Designing a minibinder against an Actinomycetes HAMP domain-containing protein

Target sequence: MVERAGTAKRARSTRAAGGDPELDLRQLLAGLTAVRDGDFGTRLPEDGDGLLTEIATVFNGMVDQLSLFTSEVTRVAREVGTEGQLGGQAEVPGVSGTWKDLTDSVNAMAG

Starting binder sequence: SSRELRKLAFRLAAATALAIAQETLSGSVDPDELREIRADLDEAAELISRIEDPETRERKQRGLETFRRYYDRLVAAAQ

The predicted pose of the binder on its target:
């Protein structure tokens, strides 16, 4: 597996024969569609060296944060809805800006 | 109603996060999703207004206000 996407100033690269750029774009579309529909388990392949691979790396990092956020929110919702306690709060360490705002807001409203 | 507000809070968090991700990635958000978020905001506001303890009511109102701010930004971006 070659993970050389996103590396600036590449002097040498291995050219993969049989790559299909049209198929790669379809995978990107499918990944974007999945996130739009709330499926944060989808990841894009990062085994290339071009703009699509750079996009995939950024996409996967963002979906990682969304997945952690939604998993934590879902866990607390299940615990609150069933028992009404047990941590009662979403904990998503390392998030900032928007995700922190949403985490703080749900905890304020649910707590 | 405390149970109902908790369900709304987590539904709002998930729906708002999804809408923000969609807008960031594709530049658009489904109007039906925005309509559903708005309905949940309104229902949550009504439930919070019925809370008798002022400290609790104010805390939950501040949380709801944050969701409403993001909703307003999403609506503006959709125009």
């Amino acid at each position: 597996m070659v993970e050389r996407a996103g590396t600036a100033k590449r002097a040498r690269s291995t050219r993969a024969a049989g790559g299909d750029p049209e198929l790669d774009l379809r995978q990107l579309l499918a990944g974007l569609t999945a996130v739009r529909d709330g499926d944060f388990g989808t990841r894009l392949p990062e085994d290339g060296d071009g703009l699509l691979t750079e996009i995939a790396t950024v996409f996967n990092g963002m979906v990682d944060q969304l997945s952690l956020f939604t998993s934590e929110v879902t866990r607390v919702a299940r615990e609150v809805g069933t028992e009404g306690q047990l941590g009662g709060q979403a904990e998503v360490p390392g998030v900032s800006g928007t995700w922190k705002d949403l985490t703080d807001s749900v905890n304020a409203m649910a707590g | 109603s405390s149970r109902e507000l908790r369900k709304l809070a987590f539904r709002l968090a998930a729906a708002t996060a999804l809408a923000i991700a969609q807008e960031t990635l594709s530049g658009s958000v489904d109007p039906d999703e925005l309509r559903e978020i708005r309905a949940d905001l309104d229902e949550a506001a009504e439930l919070i207004s019925r809370i008798e303890d002022p400290e609790t009511r104010e805390r939950k109102q501040r949380g709801l206000e944050t969701f409403r701010r993001y909703y307003d930004r999403l609506v503006a971006a959709a125009q």

All structures and effects on binding described here are inferred by computation, and none has been measured.

1. What happens if L18→Y puts an aromatic ring on the binder's first helix? Predicted binding is unchanged. Neither the starting design nor the mutant settles into a reliable position on the target, so there are no contacts to compare. The starting design remains the template, the best so far, to which each new mutation is applied.

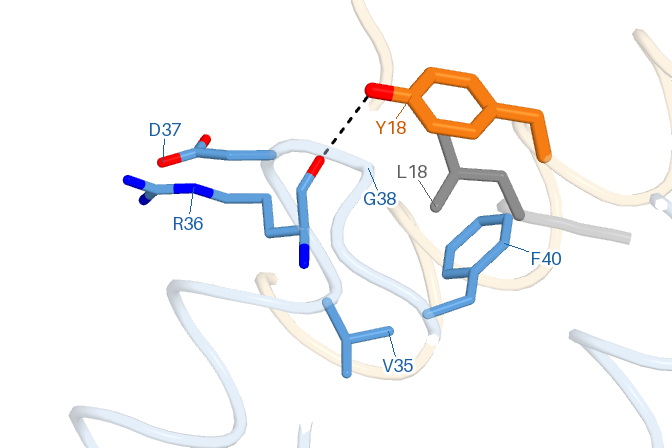
L18→Y near target V35, R36, D37, G38 and F40, with the old side chain in gray, the new one in orange and target residues in blue. The close-ups each come from a single predicted structure, whose polar contacts are dashed; the text follows the consensus of the predictions, so the two can differ.

2. Does K7→L, trading a positive charge for a hydrocarbon on the same helix, make a difference? Predicted binding stays about level. The binder's placement is uncertain with either side chain, and the mutation is dropped.

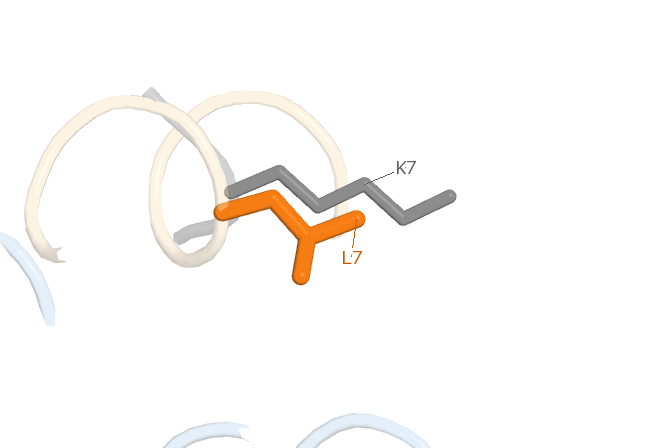
K7→L, with no target residue close enough to be drawn.

3. What about the same kind of exchange next door, R6→L? Predicted binding is again unchanged. Leucine offers a greasy surface in place of arginine's charged tip, but no dependable complex emerges, and the template keeps R6.

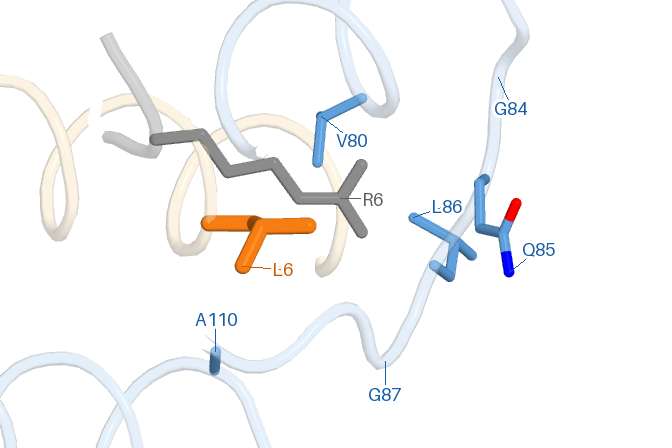
R6→L near target V80, Q85, L86 and A110.

4. How does R59→I fare on the binder's third helix? It is predicted to be neutral. A long hydrogen-bond donor gives way to a compact nonpolar group, yet the binding mode stays unresolved and the template stands.

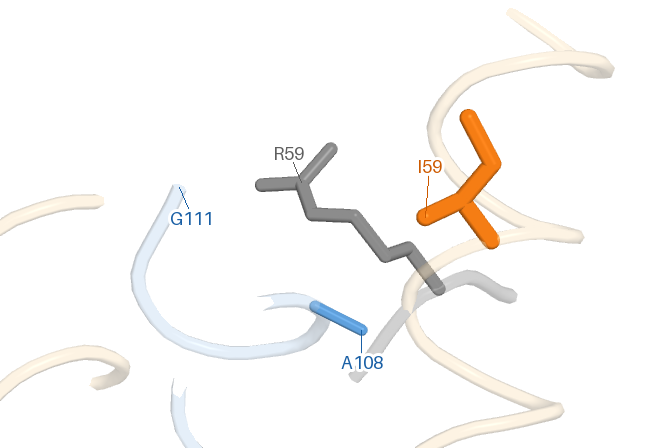
R59→I near target A108 and G111.

5. Can L5→I, a change of shape alone near the start of the first helix, shift anything? Predicted binding is essentially the same. Moving the branch closer to the backbone leaves the binder without a clear site, so L5 is retained.

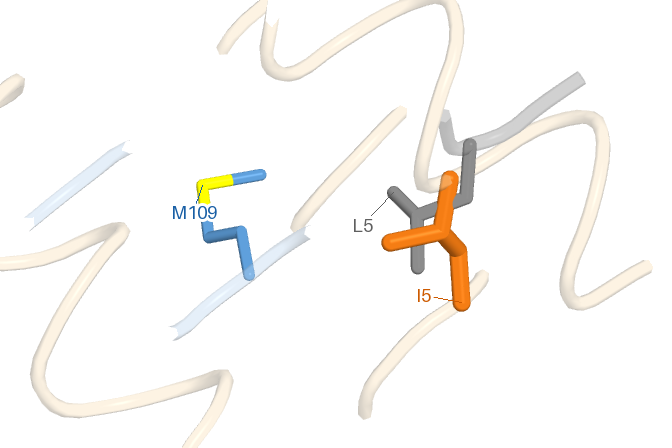
L5→I near target M109.

6. What does shortening a side chain on the third helix, with L64→V, do? It is computed to have little effect. Neither version docks convincingly, and the template keeps its leucine.

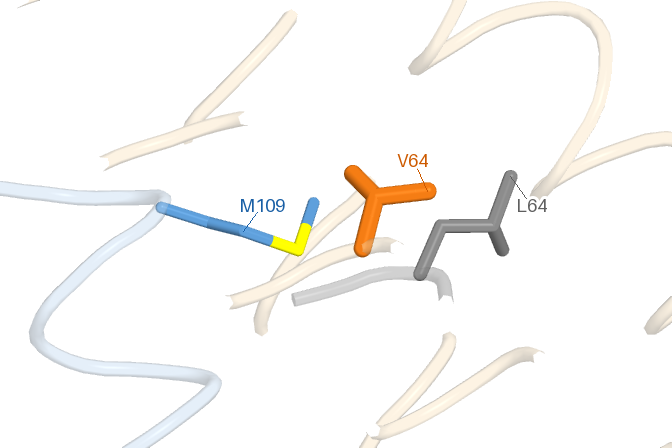
L64→V near target M109.

7. Suppose F10→Y adds a hydroxyl to a ring on the first helix: what follows? Predicted binding is unchanged. The hydroxyl could form a hydrogen bond, but without a trustworthy complex no partner can be assigned to it. F10 stays.

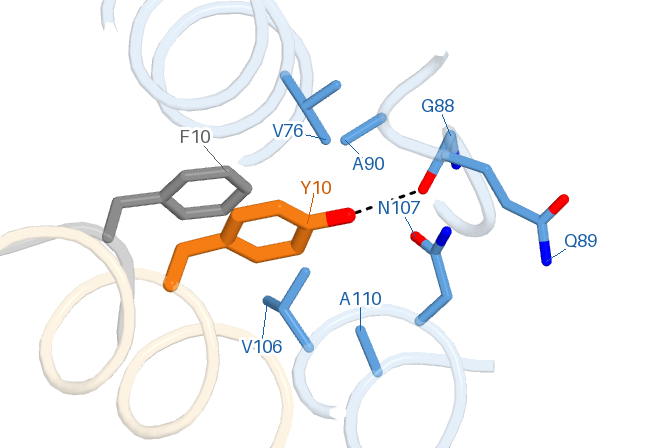
F10→Y near target V76, A90, V106, N107 and A110.

8. And G63→Y, which puts a large ring where the third helix has no side chain? Predicted binding hardly moves, and the mutation is set aside. The binder still lacks a defined position. Ties like these say little about what a residue would contribute in a formed interface.

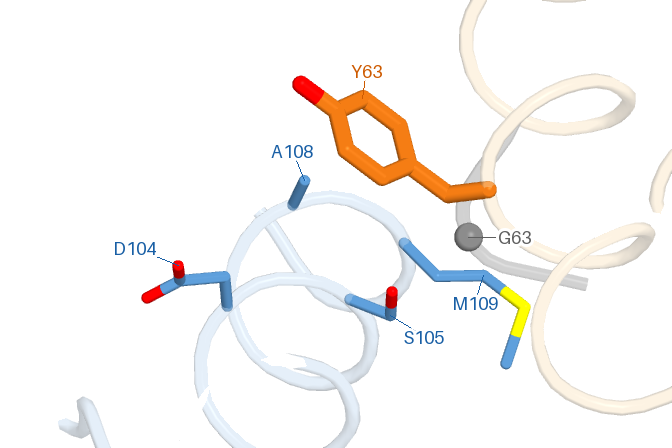
G63→Y near target D104, S105, A108 and M109.

9. What comes of A14→L, extending a small side chain in the middle of the first helix? Predicted binding is improved. The binder now takes up a well-defined position, with L14 resting against target T70 and V73. Leucine suits helices and reaches farther than alanine, so it plausibly anchors the binder on the nonpolar surface offered by that valine and the threonine's methyl group. This design becomes the template.

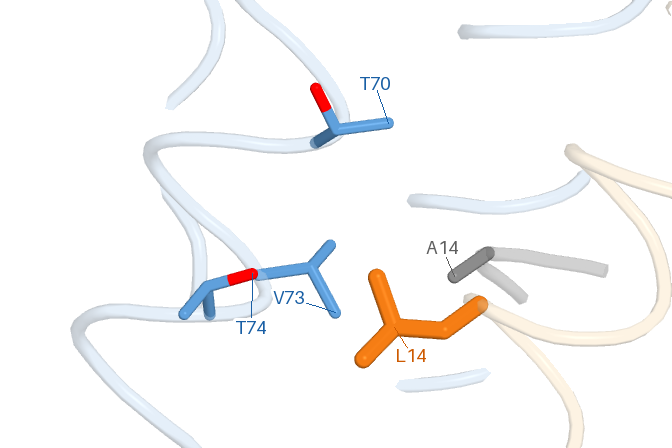
A14→L near target T70, V73 and T74.

10. How about enlarging the alanine one turn along, with A17→I? This is predicted to impair binding. In the template, A17 lies against the rings of target F69 and W99; with isoleucine, the complex is no longer reliably placed. The likely explanation is that a methyl group already fills the space, and a bulky branch holds the two surfaces apart. A17 is kept.

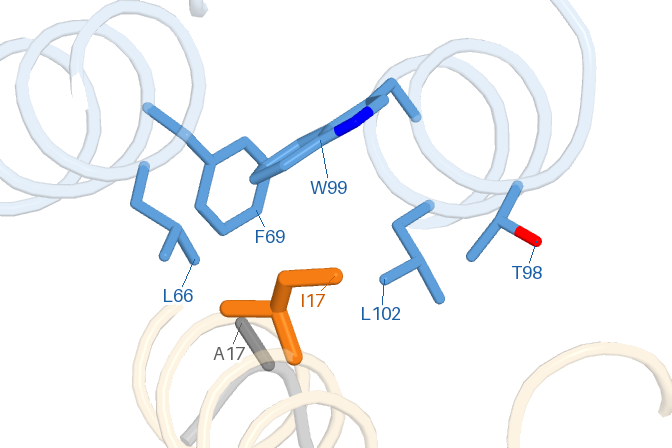
A17→I near target L66, F69, T98, W99 and L102.

11. What is the effect of L25→V at the far end of the first helix? The mutation is computed to be favorable. L25 meets target L32, V35 and M62, and valine keeps those partners while adding R36, although binder A17 loses touch with target W99. The shorter side chain may let this end of the helix sit more snugly, with the hydrocarbon stem of R36 extending the nonpolar patch. V25 joins L14 in the template.

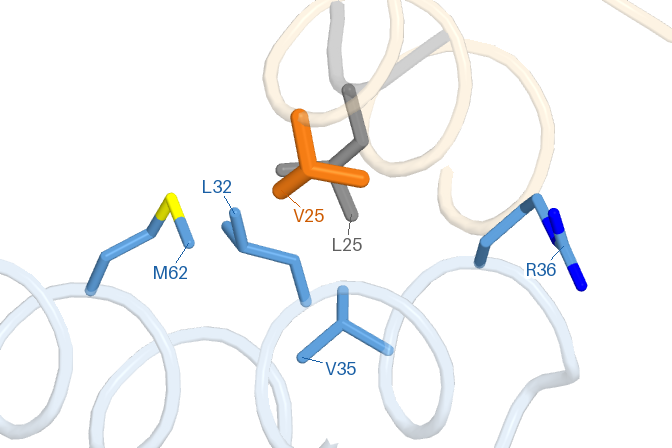
L25→V near target L32, V35, R36 and M62.

12. Where does I20→N, placing a polar amide on the first helix, lead? Predicted binding is much weaker. I20 only grazes target T98, W99 and L102, yet with asparagine the defined binding mode disappears. An amide may be costly to strip of water beside these largely nonpolar groups, and asparagine is also a poorer helix former. Even a light contact can evidently mark a sensitive position, and I20 stays.

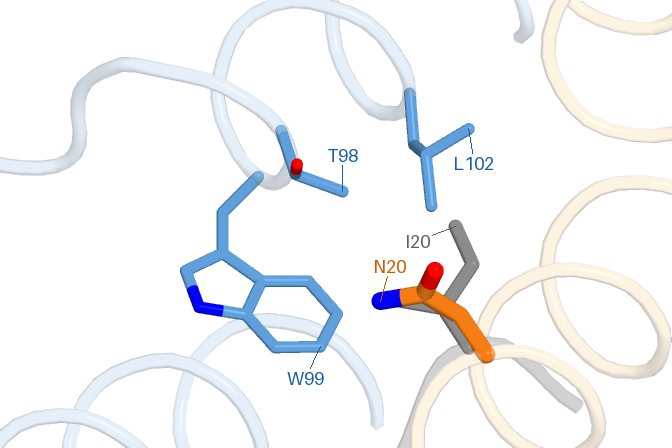
I20→N near target T98, W99 and L102.

13. Is leucine a match for phenylalanine in F10→L? Predicted binding is reduced. F10 spans target V73, V76, A77, V106 and A110, whereas leucine reaches only V73, V76 and A77. Binder A9 also parts from target A110, and binder A13 and F67 from target V106. A new hydrogen bond from the backbone of binder G63 to target S105 apparently does not compensate. The ring seems to bridge neighboring target helices in a way leucine cannot, so the template keeps it.

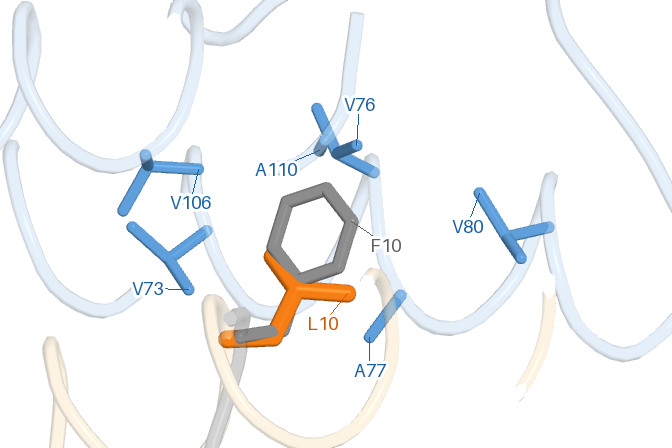
F10→L near target V73, V76, A77, V80, V106 and A110.

14. What does R6→I do near the start of the first helix? It is predicted to be tolerated, with no clear gain. Arginine leans on target V80 and A110; isoleucine does too and adds L86, while binder A9 loses its contact with target A110. Arginine's stem may already supply enough nonpolar surface, making the charge incidental. The template is unaltered.

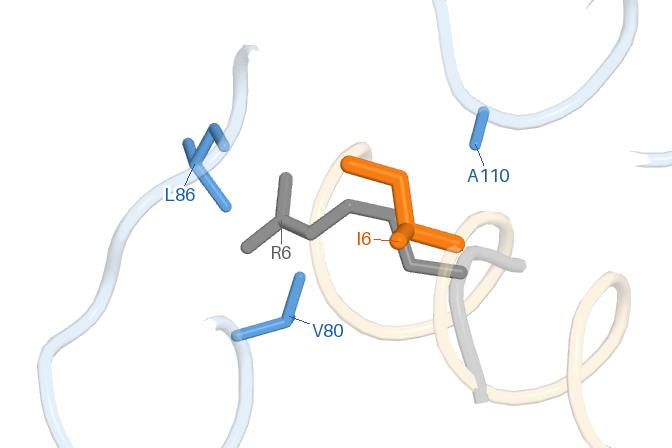
R6→I near target V80, L86 and A110.

15. What happens when T16→Y sets a large ring in the middle of the first helix? Predicted binding is much stronger. Both side chains touch target L102, so the differences in partners lie elsewhere. Binder A13 shifts from target V106 to V73, binder A17 regains target W99, and binder A21 meets target F40. Hydrogen bonds are lost from binder Q22 to the backbone of target R36 and from binder Y70 to target T98. Tyrosine may cover L102 more fully and reseat the helix, with better nonpolar packing outweighing those bonds. Y16 is carried forward alongside L14 and V25.

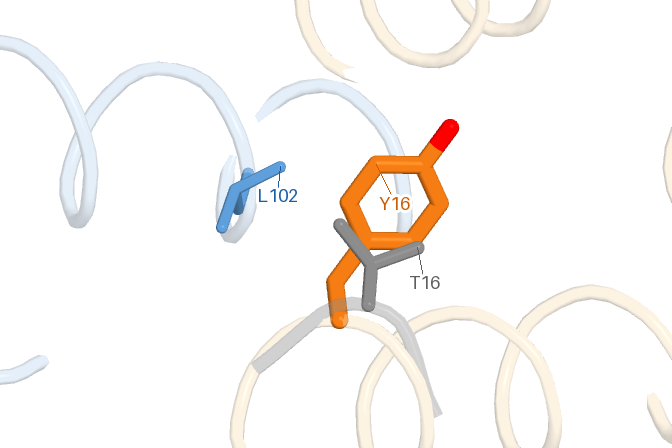
T16→Y near target L102.

16. How does R59→I behave now that the binder has a defined position? Predicted binding is unchanged. R59 lies against target A108 and donates a hydrogen bond to its backbone. Isoleucine preserves the packing but cannot make the bond, and binder L64 slips away from target M109. That hydrogen bond appears dispensable, perhaps because water can take its place. With nothing gained, R59 remains.

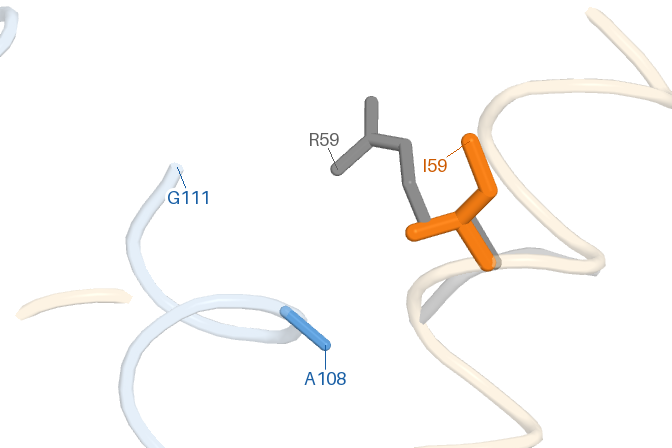
R59→I near target A108 and G111.

17. What about trimming a leucine on the first helix, with L8→V? This is predicted to be severely damaging. Neither side chain makes lasting contact with the target, so direct interactions do not explain the result. Elsewhere, binder A9 loses target A110 and binder V25 loses target M62, at opposite ends of the helix. Leucine may help the binder hold its shape, since valine fills less space and favors helices less. L8 is retained.

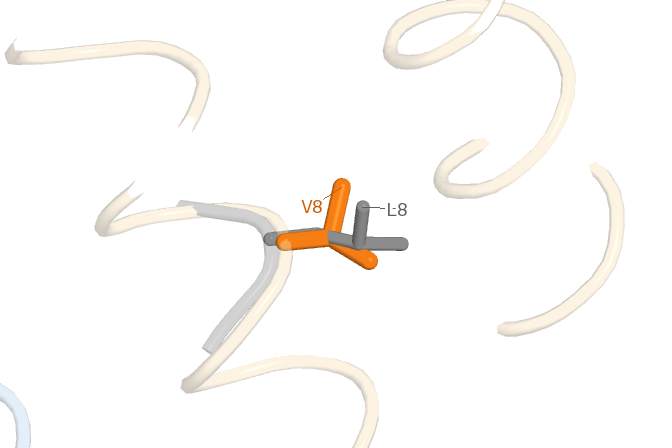
L8→V, with the old binder superimposed on the new pose and no target residue close enough to be drawn.

18. What follows from A44→L, a larger side chain on the binder's second helix? It is computed to be strongly unfavorable. A44 merely brushes target M109, whereas leucine presses against it, and binder I48 now reaches it too. Meanwhile binder L64 loses target M109, binder T66 loses target S105, and binder A9 loses target A110. The extra bulk probably crowds the binder's helices and disturbs the third one, so new contacts come at the expense of established ones. A44 is kept.

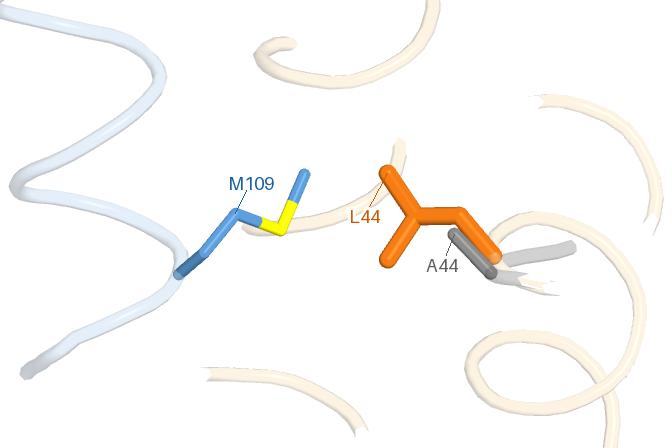
A44→L near target M109.

The best design overall is design 15, which carries A14→L, T16→Y and L25→V and has far stronger predicted binding than the starting design.

Final binder sequence: SSRELRKLAFRLALAYALAIAQETVSGSVDPDELREIRADLDEAAELISRIEDPETRERKQRGLETFRRYYDRLVAAAQ

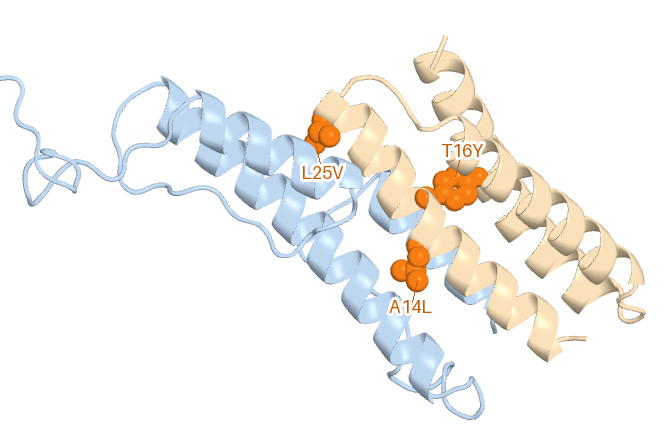
The final complex, with the target in pale blue, the binder in pale orange and the side chains that differ from the start as orange spheres.

What, then, does this target want? The predictions favor a long nonpolar face on the binder's first helix, with each side chain sized to its place. They favor the ring of F10 across target V73, V76, A77, V106 and A110, leucine at position 14 against target T70 and V73, and tyrosine at position 16 against target L102. Farther along, they prefer a small A17 against target F69 and W99, a nonpolar I20 beside target W99, and a compact valine at position 25 among target L32, V35, R36 and M62.

The third helix completes the modelled interface. Binder F67 covers target L102, S105, V106 and M109, and binder L64 also rests on M109. Binder R69 and Y70 engage target D101 through a salt bridge and a hydrogen bond, while binder K60 bonds to the backbone of target A108, M109 and G111. None of these is varied in a well-defined complex, so their individual worth is untested. Binder positions 6 and 59 accept either arginine or isoleucine.

The predictions argue against added bulk at binder positions 17 and 44, a polar amide at 20, and smaller side chains at 10 and 8, even though L8 has no steady contact with the target.